Client: The target is a universal stress protein from a Nitrospirota bacterium: MKVLCCVDETKGSLKVVDILGKIFKDHPPEKLYLLYVEKIEGPSVMDDLLLSESEMKTLKESLEGTEHKEVLDRKANKVIAFFQDKFKEKGLSETEPVIKMGHPAEEILRASEELSVDLIVMGSRGSRTHGLFIGSVSREVVNQAKVSVLVAR

The starting nanobody, numbered sequentially along its chain, is: DVQLVESGGGSVQAGGSLRLSCAASGRTSSIASMAWFRQAPGKEREFVVAIKLNDGSASYADSVKGRFTISVDNAKDTVYLQMNSLKPEDTAVYYCAALALNEYPGTLYLYWGLGTQVTVSS

Predicted complex (target, then binder):
């Protein structure tokens, strides 16, 4: 079983580690990918301005080699390293980091297809969940994913 | 926050030139790159050019290569788009965009200007 585990800076991501530690105790998955998405966001006025895949690719390329990209990558690597240690404490020491950039739900769905995963795992809330029971990213992923999705609480 | 103000749009005959400006203000030190996009009536928005502010390297869409040149004045936090050999198909609203780091909580923000109209008559 190939698993895509989505992590971020929120405490909700710790729930994912606990559940996966129980599910895969003594029987580790074939692949455990740790996905961190370097988010691209904008003011609400830009809700009507969707970026095409080629536009997003060009903008991402404009960051390569910049100090700004280095700051983002350092943050992503710190988060991933933290969760790799947490998974190692649960006996899941073979994790593969994946860093993507863009809109989280879109990048999660794209990564699940590119990596041919069987299961997407994510927390129920993100940093911008304004009192909702399930965050907008997890809701969008659940609605659109073509594979099983586990939302940890 | 970052604010972007475009200027320099207008009408010109085919073969003519225009120079667009995009002035950034606010948290301009957080800007990693700037870009121009355009949208013609009834068409999808398309990429024109992006520039890295740290070294001035630029990437152009194939449709504008050799005709358009982007430059940056870091002292004024302004990018310029020199548009030469203009064609009727270059007619569009041109939008300036800036990709900026919000270090805390470590996200990127894509800021947009309101756009400036460019009209190229045959």
């Amino acid at each position: 079983m190939k698993v895509l585990c989505c992590v971020d800076e929120t405490k909700g991501s710790l729930k994912v580690v606990d559940i996966l530690g129980k599910i895969f105790k003594d029987h580790p998955p074939e692949k455990l990918y740790l996905l961190y998405v370097e988010k691209i966001e904008g003011p609400s006025v830009m809700d009507d301005l969707l970026l095409s895949e080629s536009e997003m690719k060009t903008l991402k390329e404009s960051l390569e080699g910049t100090e700004h990209k280095e700051v983002l990558d350092r943050k992503a690597n710190k988060v991933i390293a933290f969760f790799q240690d947490k998974f190692k404490e649960k006996g899941l020491s073979e994790t593969e980091p994946v860093i993507k950039m863009g809109h989280p739900a879109e990048e999660i769905l794209r990564a699940s297809e590119e990596l041919s995963v069987d299961l997407i795992v994510m927390g129920s809330r993100g940093s911008r969940t304004h009192g909702l029971f399930i965050g907008s990213v997890s809701r969008e992923v659940v609605n659109q994913a073509k594979v099983s999705v586990l939302v940890a609480r | 926050d970052v604010q972007l103000v475009e200027s320099g749009g207008g009408s010109v005959q085919a073969g003519g030139s225009l120079r667009l400006s995009c002035a950034a203000s606010g948290r301009t030190s957080s800007i990693a790159s700037m870009a121009w996009f355009r949208q013609a009536p009834g068409k999808e928005r398309e990429f024109v050019v992006a520039i890295k502010l740290n070294d001035g390297s630029a990437s152009y869409a194939d449709s504008v290569k050799g005709r358009f040149t982007i430059s940056v004045d870091n002292a004024k936090d302004t990018v310029y788009l020199q548009m030469n050999s203009l064609k009727p198909e270059d007619t569009a609203v041109y939008y300036c965009a800036a990709l900026a780091l919000n270090e805390y909580p470590g996200t990127l923000y894509l800021y947009w200007g309101l756009g400036t109209q460019v009209t190229v008559s045959s």

Consultant: All the structures and binding outcomes here are predicted, and none is measured.

Client: What does A32Q/K52G/Y111W do?

Consultant: It is predicted to be very damaging. In the parent, Ala32 touches the target's His68, Lys52 rests on its Ser62 and hydrogen-bonds to its Glu64 backbone, and Tyr111 meets its Pro43. The mutant has no reliable placement, and the swaps cannot be judged separately.

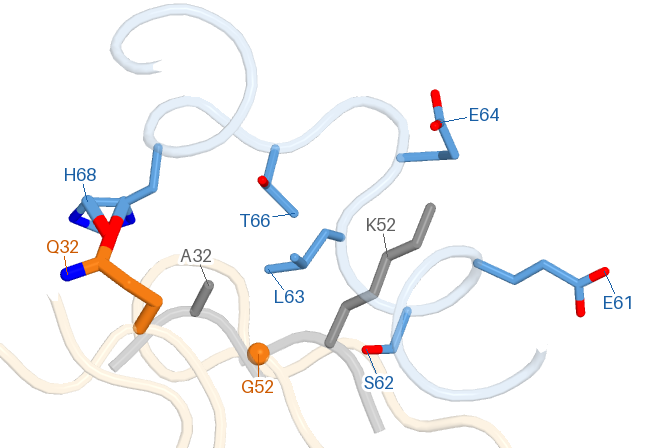
A32Q and K52G near the target's Ser62, Glu64 and His68, with old side chains gray, new ones orange and target residues blue. Dashes in these pictures mark polar contacts in a single prediction; the text counts only contacts that most of the models share.

Client: And L99G/L101Q/G106P?

Consultant: By the model, this mutant is far less likely to bind, and its position is uncertain. In the parent's CDR3, Leu99 covers the target's Leu59 and Leu63, while Leu101 covers its His68, Val71 and Leu72. Losing that hydrophobic cover could be costly, as could stiffening the loop with proline.

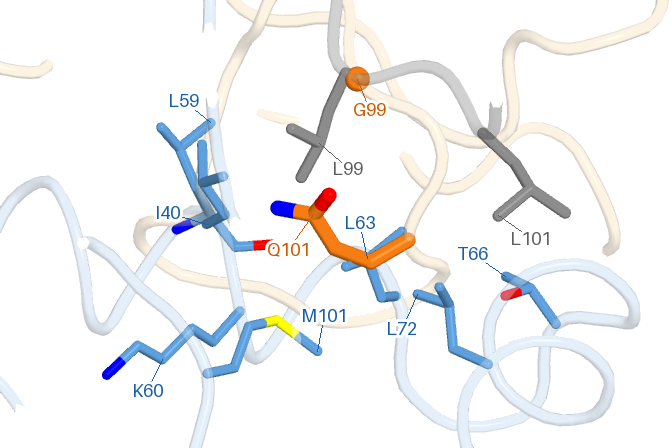
L101Q and L99G, overlaid on the parent's pose, near the target's Leu59, Leu63 and Leu72.

Client: How about S33V/K52H/L99F?

Consultant: The prediction is severe damage, with no dependable pose. The parent's Ser33 hydrogen-bonds to the target's Ser62, and Lys52 and Leu99 lie along the same stretch. Valine cannot make that side-chain bond and the new rings may fit poorly, but no swap is isolated.

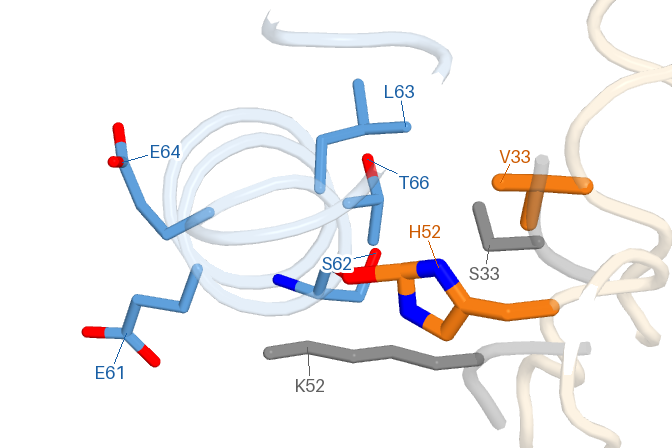
K52H and S33V beside the target's Ser62, Leu63 and Glu64.

Client: What about S57G?

Consultant: It is predicted to be tolerated, changing little. Neither serine nor glycine at this CDR2 position keeps in contact with the target. The parent stays.

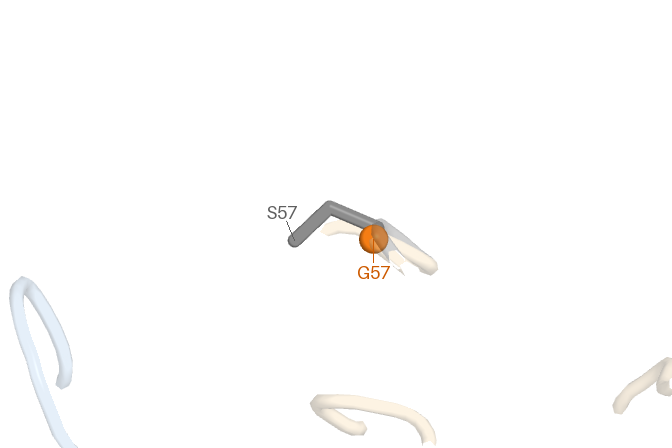
S57G, with no target residue near enough to draw.

Client: What happens with S33V/P105L/T107I?

Consultant: This mutant is more likely to bind, by the model, and becomes the parent. Val33 gives up the hydrogen bond but touches the target's Leu63 as well as Ser62. Ile107 extends threonine's contact with the target's Lys39 to Glu41, and Leu105 keeps proline's backbone bond to Lys75. Elsewhere, the binder's Lys52 gains the target's Thr66, while its Ser30 loses a backbone bond to His68. Added nonpolar contact may explain the gain, though the swaps share the credit.

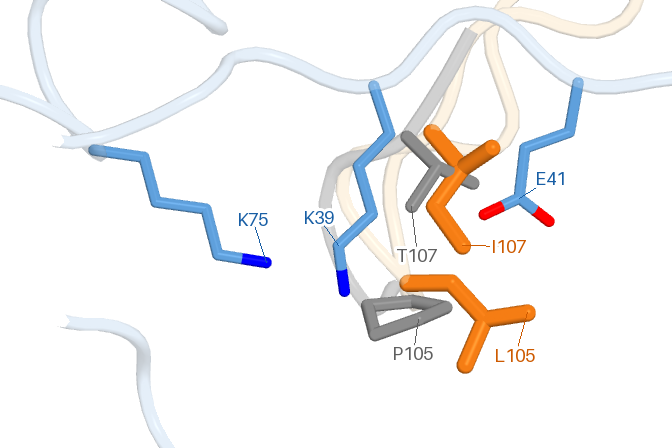
T107I and P105L with the target's Lys39, Glu41 and Lys75.

Client: And L101I by itself?

Consultant: That is predicted to be highly damaging. Isoleucine touches the same target residues as leucine, His68, Val71 and Leu72, so the contacts do not explain it. Branching closer to the backbone may disturb the fit or the loop's shape.

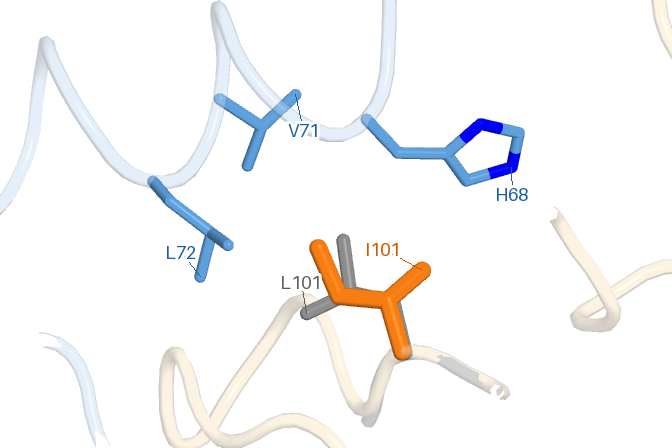
L101I against the target's His68, Val71 and Leu72.

Client: How does S30K/I31H/L99Q fare?

Consultant: It is much less likely to bind, by the model, which finds no convincing pose. The parent's Ser30 and Ile31, in CDR1, only graze the target's His68. Leu99 sits against target leucines, so a polar amide there is a plausible culprit, though unproven by this mutant.

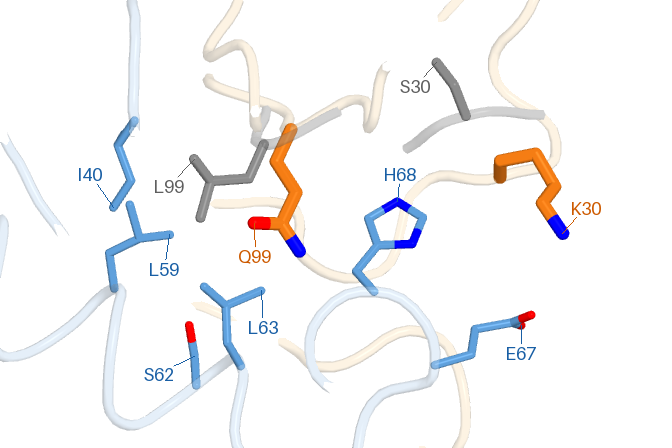
L99Q and S30K near the target's Leu59, Leu63 and His68.

Client: What does L53W do?

Consultant: It is predicted to be advantageous and is carried forward. Neither leucine nor tryptophan at this CDR2 position holds a target contact, and neighbouring Lys52 stops touching the target's Ser62. The contacts leave the gain unexplained, although an effect on the loop's conformation is possible.

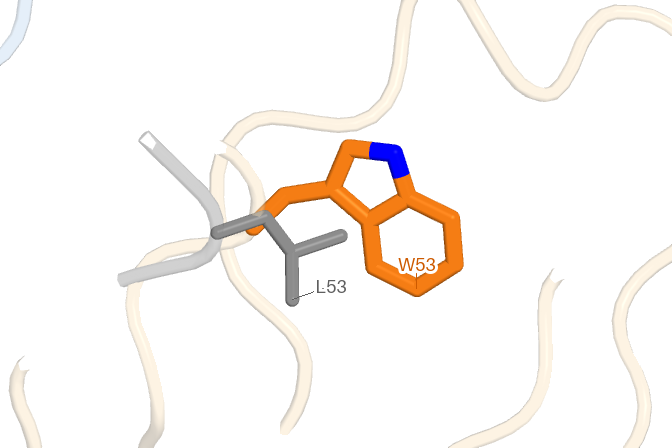
L53W, with no target residue within drawing range.

Client: And L101R/L110Y?

Consultant: Heavy damage is predicted. Arg101 loses the target's His68 and brings a charge beside its Val71 and Leu72. Tyr110 keeps leucine's backbone bond to the target's Glu41 and its contact with Leu51, but trades Leu49 and Leu59 for the stretch from Ile40 to Pro43. The binder's Trp112 picks up Leu49, while its Leu108 loses Leu63. Either swap could be upsetting the hydrophobic fit.

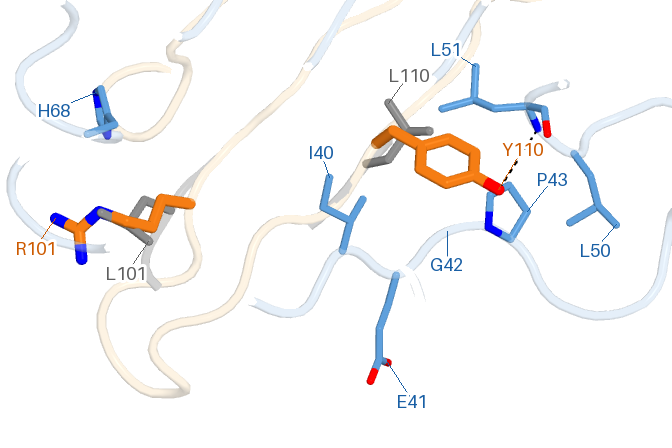
L110Y and L101R with the target's Ile40, Glu41, Pro43, Leu51 and His68.

Client: What about G106Y/Y109F?

Consultant: By the model, the pair is more likely to bind, giving a new parent. Gly106 hardly reaches the target, whereas tyrosine lies against Val71, Leu72 and Lys75 on a target helix. Phe109 keeps tyrosine's contact with the target's Glu41 and adds Gly42 and Pro43. Both rings cover more surface, so either may contribute.

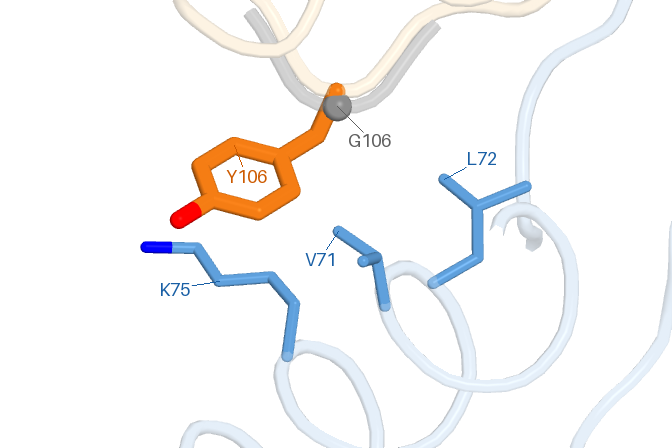
G106Y beside the target's Val71, Leu72 and Lys75.

Client: How about S30A/F109L/L110G?

Consultant: This mutant is predicted to be strongly damaging. Ala30, like serine, just brushes the target's His68. Leu109 loses the target's Gly42 and Pro43, and Gly110 retains the backbone bond to Glu41 but abandons Leu49, Leu51 and Leu59. The binder's Tyr106 also slips off Leu72. Backbone pairing apparently cannot make up for the missing side-chain contact.

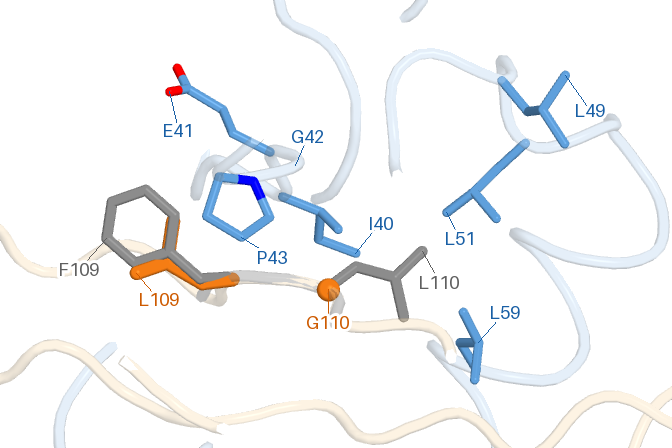
L110G and F109L with the target's Glu41, Pro43, Leu49, Leu51 and Leu59.

Client: And Y106F/L108R?

Consultant: Binding is far less likely, by the model, and no trustworthy pose emerges. The parent's Leu108 pairs its backbone with the target's strand at Lys39 and Glu41, and nestles among the target's Ile40, Leu63, Leu72 and Met101. A charge in that greasy pocket seems worse than losing Tyr106's hydroxyl, but the two are not separated.

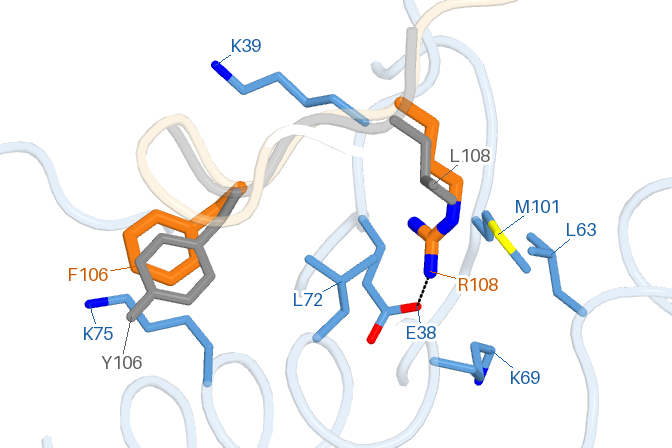
L108R and Y106F near the target's Lys39, Leu63, Leu72, Lys75 and Met101.

Client: What does K52E/L110D do?

Consultant: It is predicted to do major damage, leaving the placement unresolved. Glutamate cannot donate a hydrogen bond to the target's Glu64 backbone as Lys52 can. Aspartate would put a charge where Leu110 meets the target's leucines. Both changes look unfavorable.

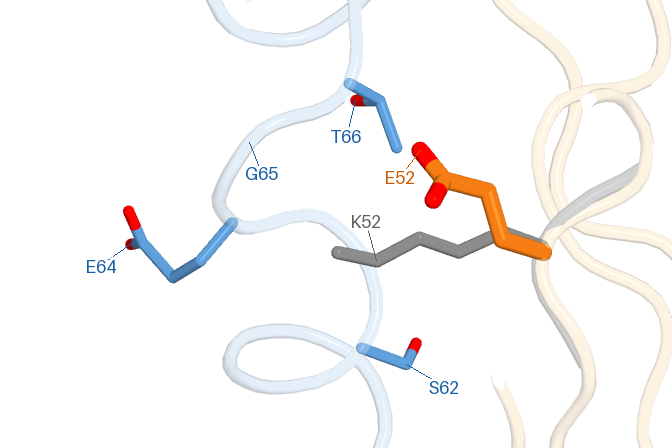
K52E, superimposed on the parent's pose, near the target's Ser62, Glu64, Gly65 and Thr66.

Client: And Y106R alone?

Consultant: The model makes it much less likely to bind. Arginine only skims the target's Val71 and Leu72, and the contact with Lys75 disappears. A ring probably suits this patch better than a flexible, positive side chain that the lysine may repel.

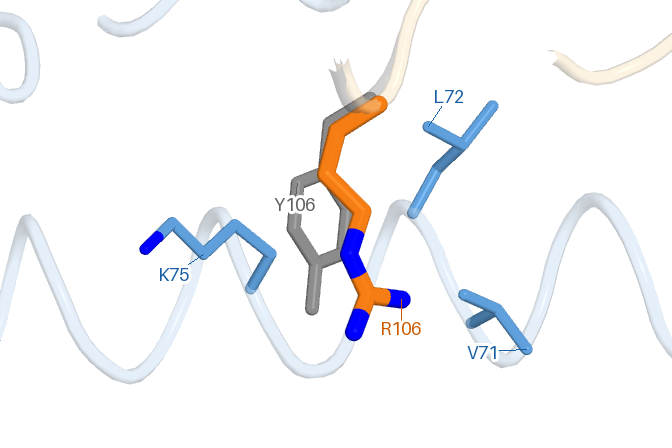
Y106R by the target's Val71, Leu72 and Lys75.

Client: How does I31L/A32G/L110T do?

Consultant: The predicted damage is large, and the mutant has no settled pose. The parent's Ile31 grazes the target's His68 and Ala32 rests against it, using a methyl group that glycine lacks. Threonine is shorter and more polar than Leu110, so it may cover the target's leucines poorly. The blame cannot be divided.

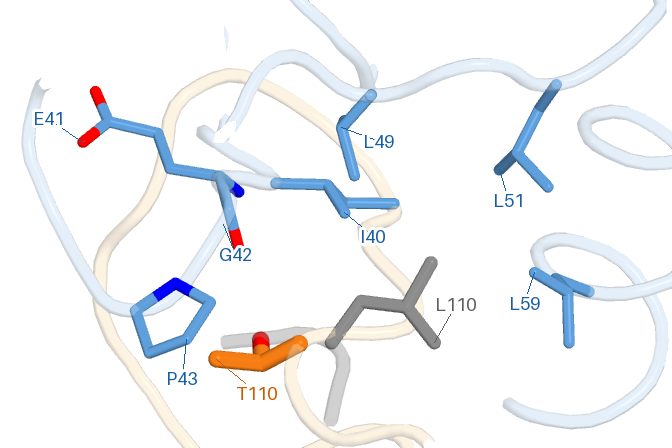
L110T, overlaid on the parent's pose, near the target's Glu41, Leu49, Leu51 and Leu59.

Client: What about L99Q on its own?

Consultant: That swap is predicted to be very damaging. Glutamine still touches the target's Leu59 and Leu63, but the binder's Tyr106 and Leu108 both lose Leu72, while its Arg45 gains Leu49. A polar group among leucines may unsettle the surrounding CDR3.

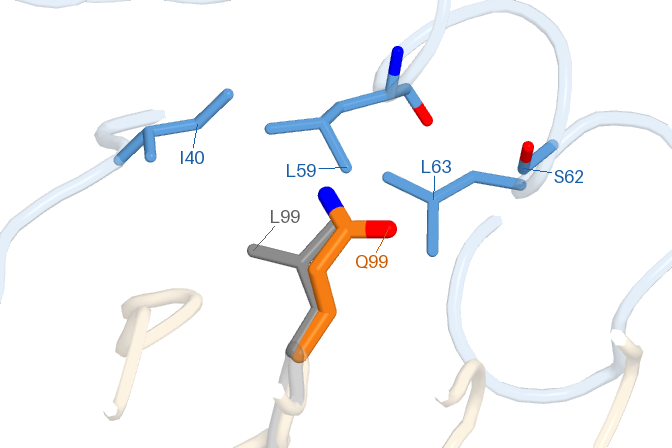
L99Q with the target's Ile40, Leu59, Ser62 and Leu63.

Client: And F109Y/L110V/Y111N?

Consultant: This mutant is far less likely to bind, by the model. Tyr109 loses the target's Gly42 and Pro43, and Asn111 scarcely reaches Pro43, which the old ring touched. Val110 keeps the backbone bond to Glu41 but no longer meets the target's leucines. The combined loss of cover probably explains the drop.

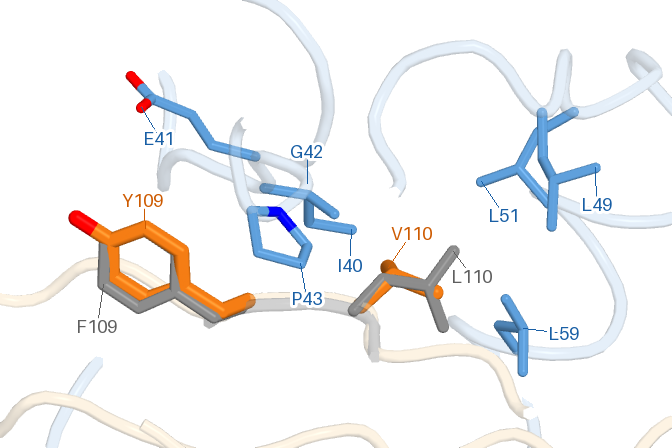
L110V and F109Y with the target's Glu41, Pro43, Leu49, Leu51 and Leu59.

Client: What happens with K52G/F109H/L110F?

Consultant: Severe damage is predicted. Gly52 loses the target's Glu64 and Thr66, and His109 touches only Glu41. Phe110 keeps its backbone bond and the target's Leu51 and Leu59, but exchanges Leu49 for Ile40. The binder's Leu99 also loses Leu59, and its Leu108 loses Leu63. The larger ring may displace these neighbours, though its effect is not isolated.

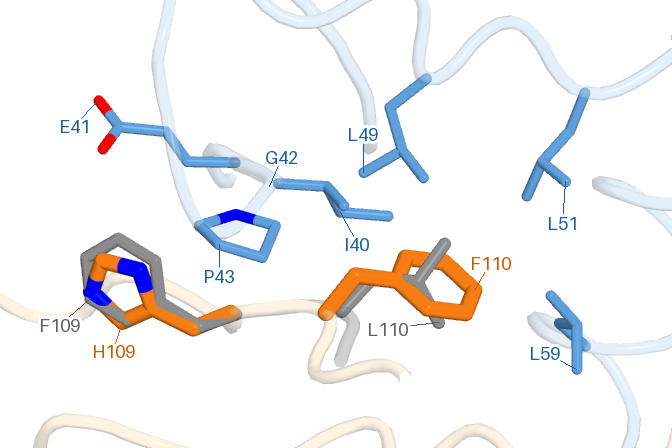
L110F and F109H with the target's Ile40, Glu41, Leu49, Leu51 and Leu59.

Client: Which design comes out best overall?

Consultant: The one carrying S33V/L53W/P105L/G106Y/T107I/Y109F. By the model, it is far more likely to bind than the starting nanobody, and its interface is confidently predicted. Its sequence is: DVQLVESGGGSVQAGGSLRLSCAASGRTSSIAVMAWFRQAPGKEREFVVAIKWNDGSASYADSVKGRFTISVDNAKDTVYLQMNSLKPEDTAVYYCAALALNEYLYILFLYWGLGTQVTVSS

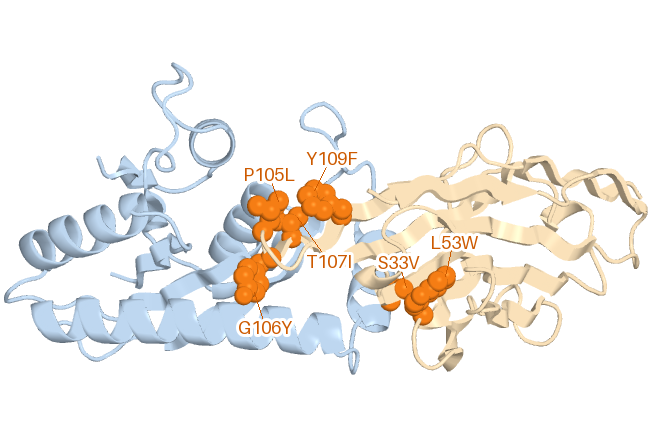
The whole final complex, with the target pale blue, the binder pale orange and side chains that differ from the start as orange spheres.

Client: So what does this target want from a binder?

Consultant: The predictions favor a CDR3 that pairs its backbone with the target's strand at Lys39 and Glu41 and fills the adjoining hydrophobic surface with leucines. The binder's Leu99 covers the target's Leu59 and Leu63, and its Leu101 covers His68, Val71 and Leu72. Its Leu108 sits among Ile40, Leu63, Leu72 and Met101, and its Leu110 meets Leu49, Leu51 and Leu59. The evidence is clearest at 99 and 101, where single swaps hurt, while 108 and 110 change only alongside other positions.

Around that core, they favor rings, with Tyr106 on the target's helix and Phe109 and Tyr111 by its Pro43. The nonpolar Val33 and Ile107 are favored as part of a group, and Trp53 helps for unclear reasons. The best design also keeps Lys52 bonded to the target's Glu64 backbone, the framework's Arg45 in a salt bridge with Glu55, and its Phe37 and Phe47 against that same helix.

The predictions disfavor charged, polar or smaller replacements for the core leucines, and arginine at 106. Even another hydrophobic side chain can be costly, as isoleucine at 101 shows, so shape appears to matter as well as greasiness.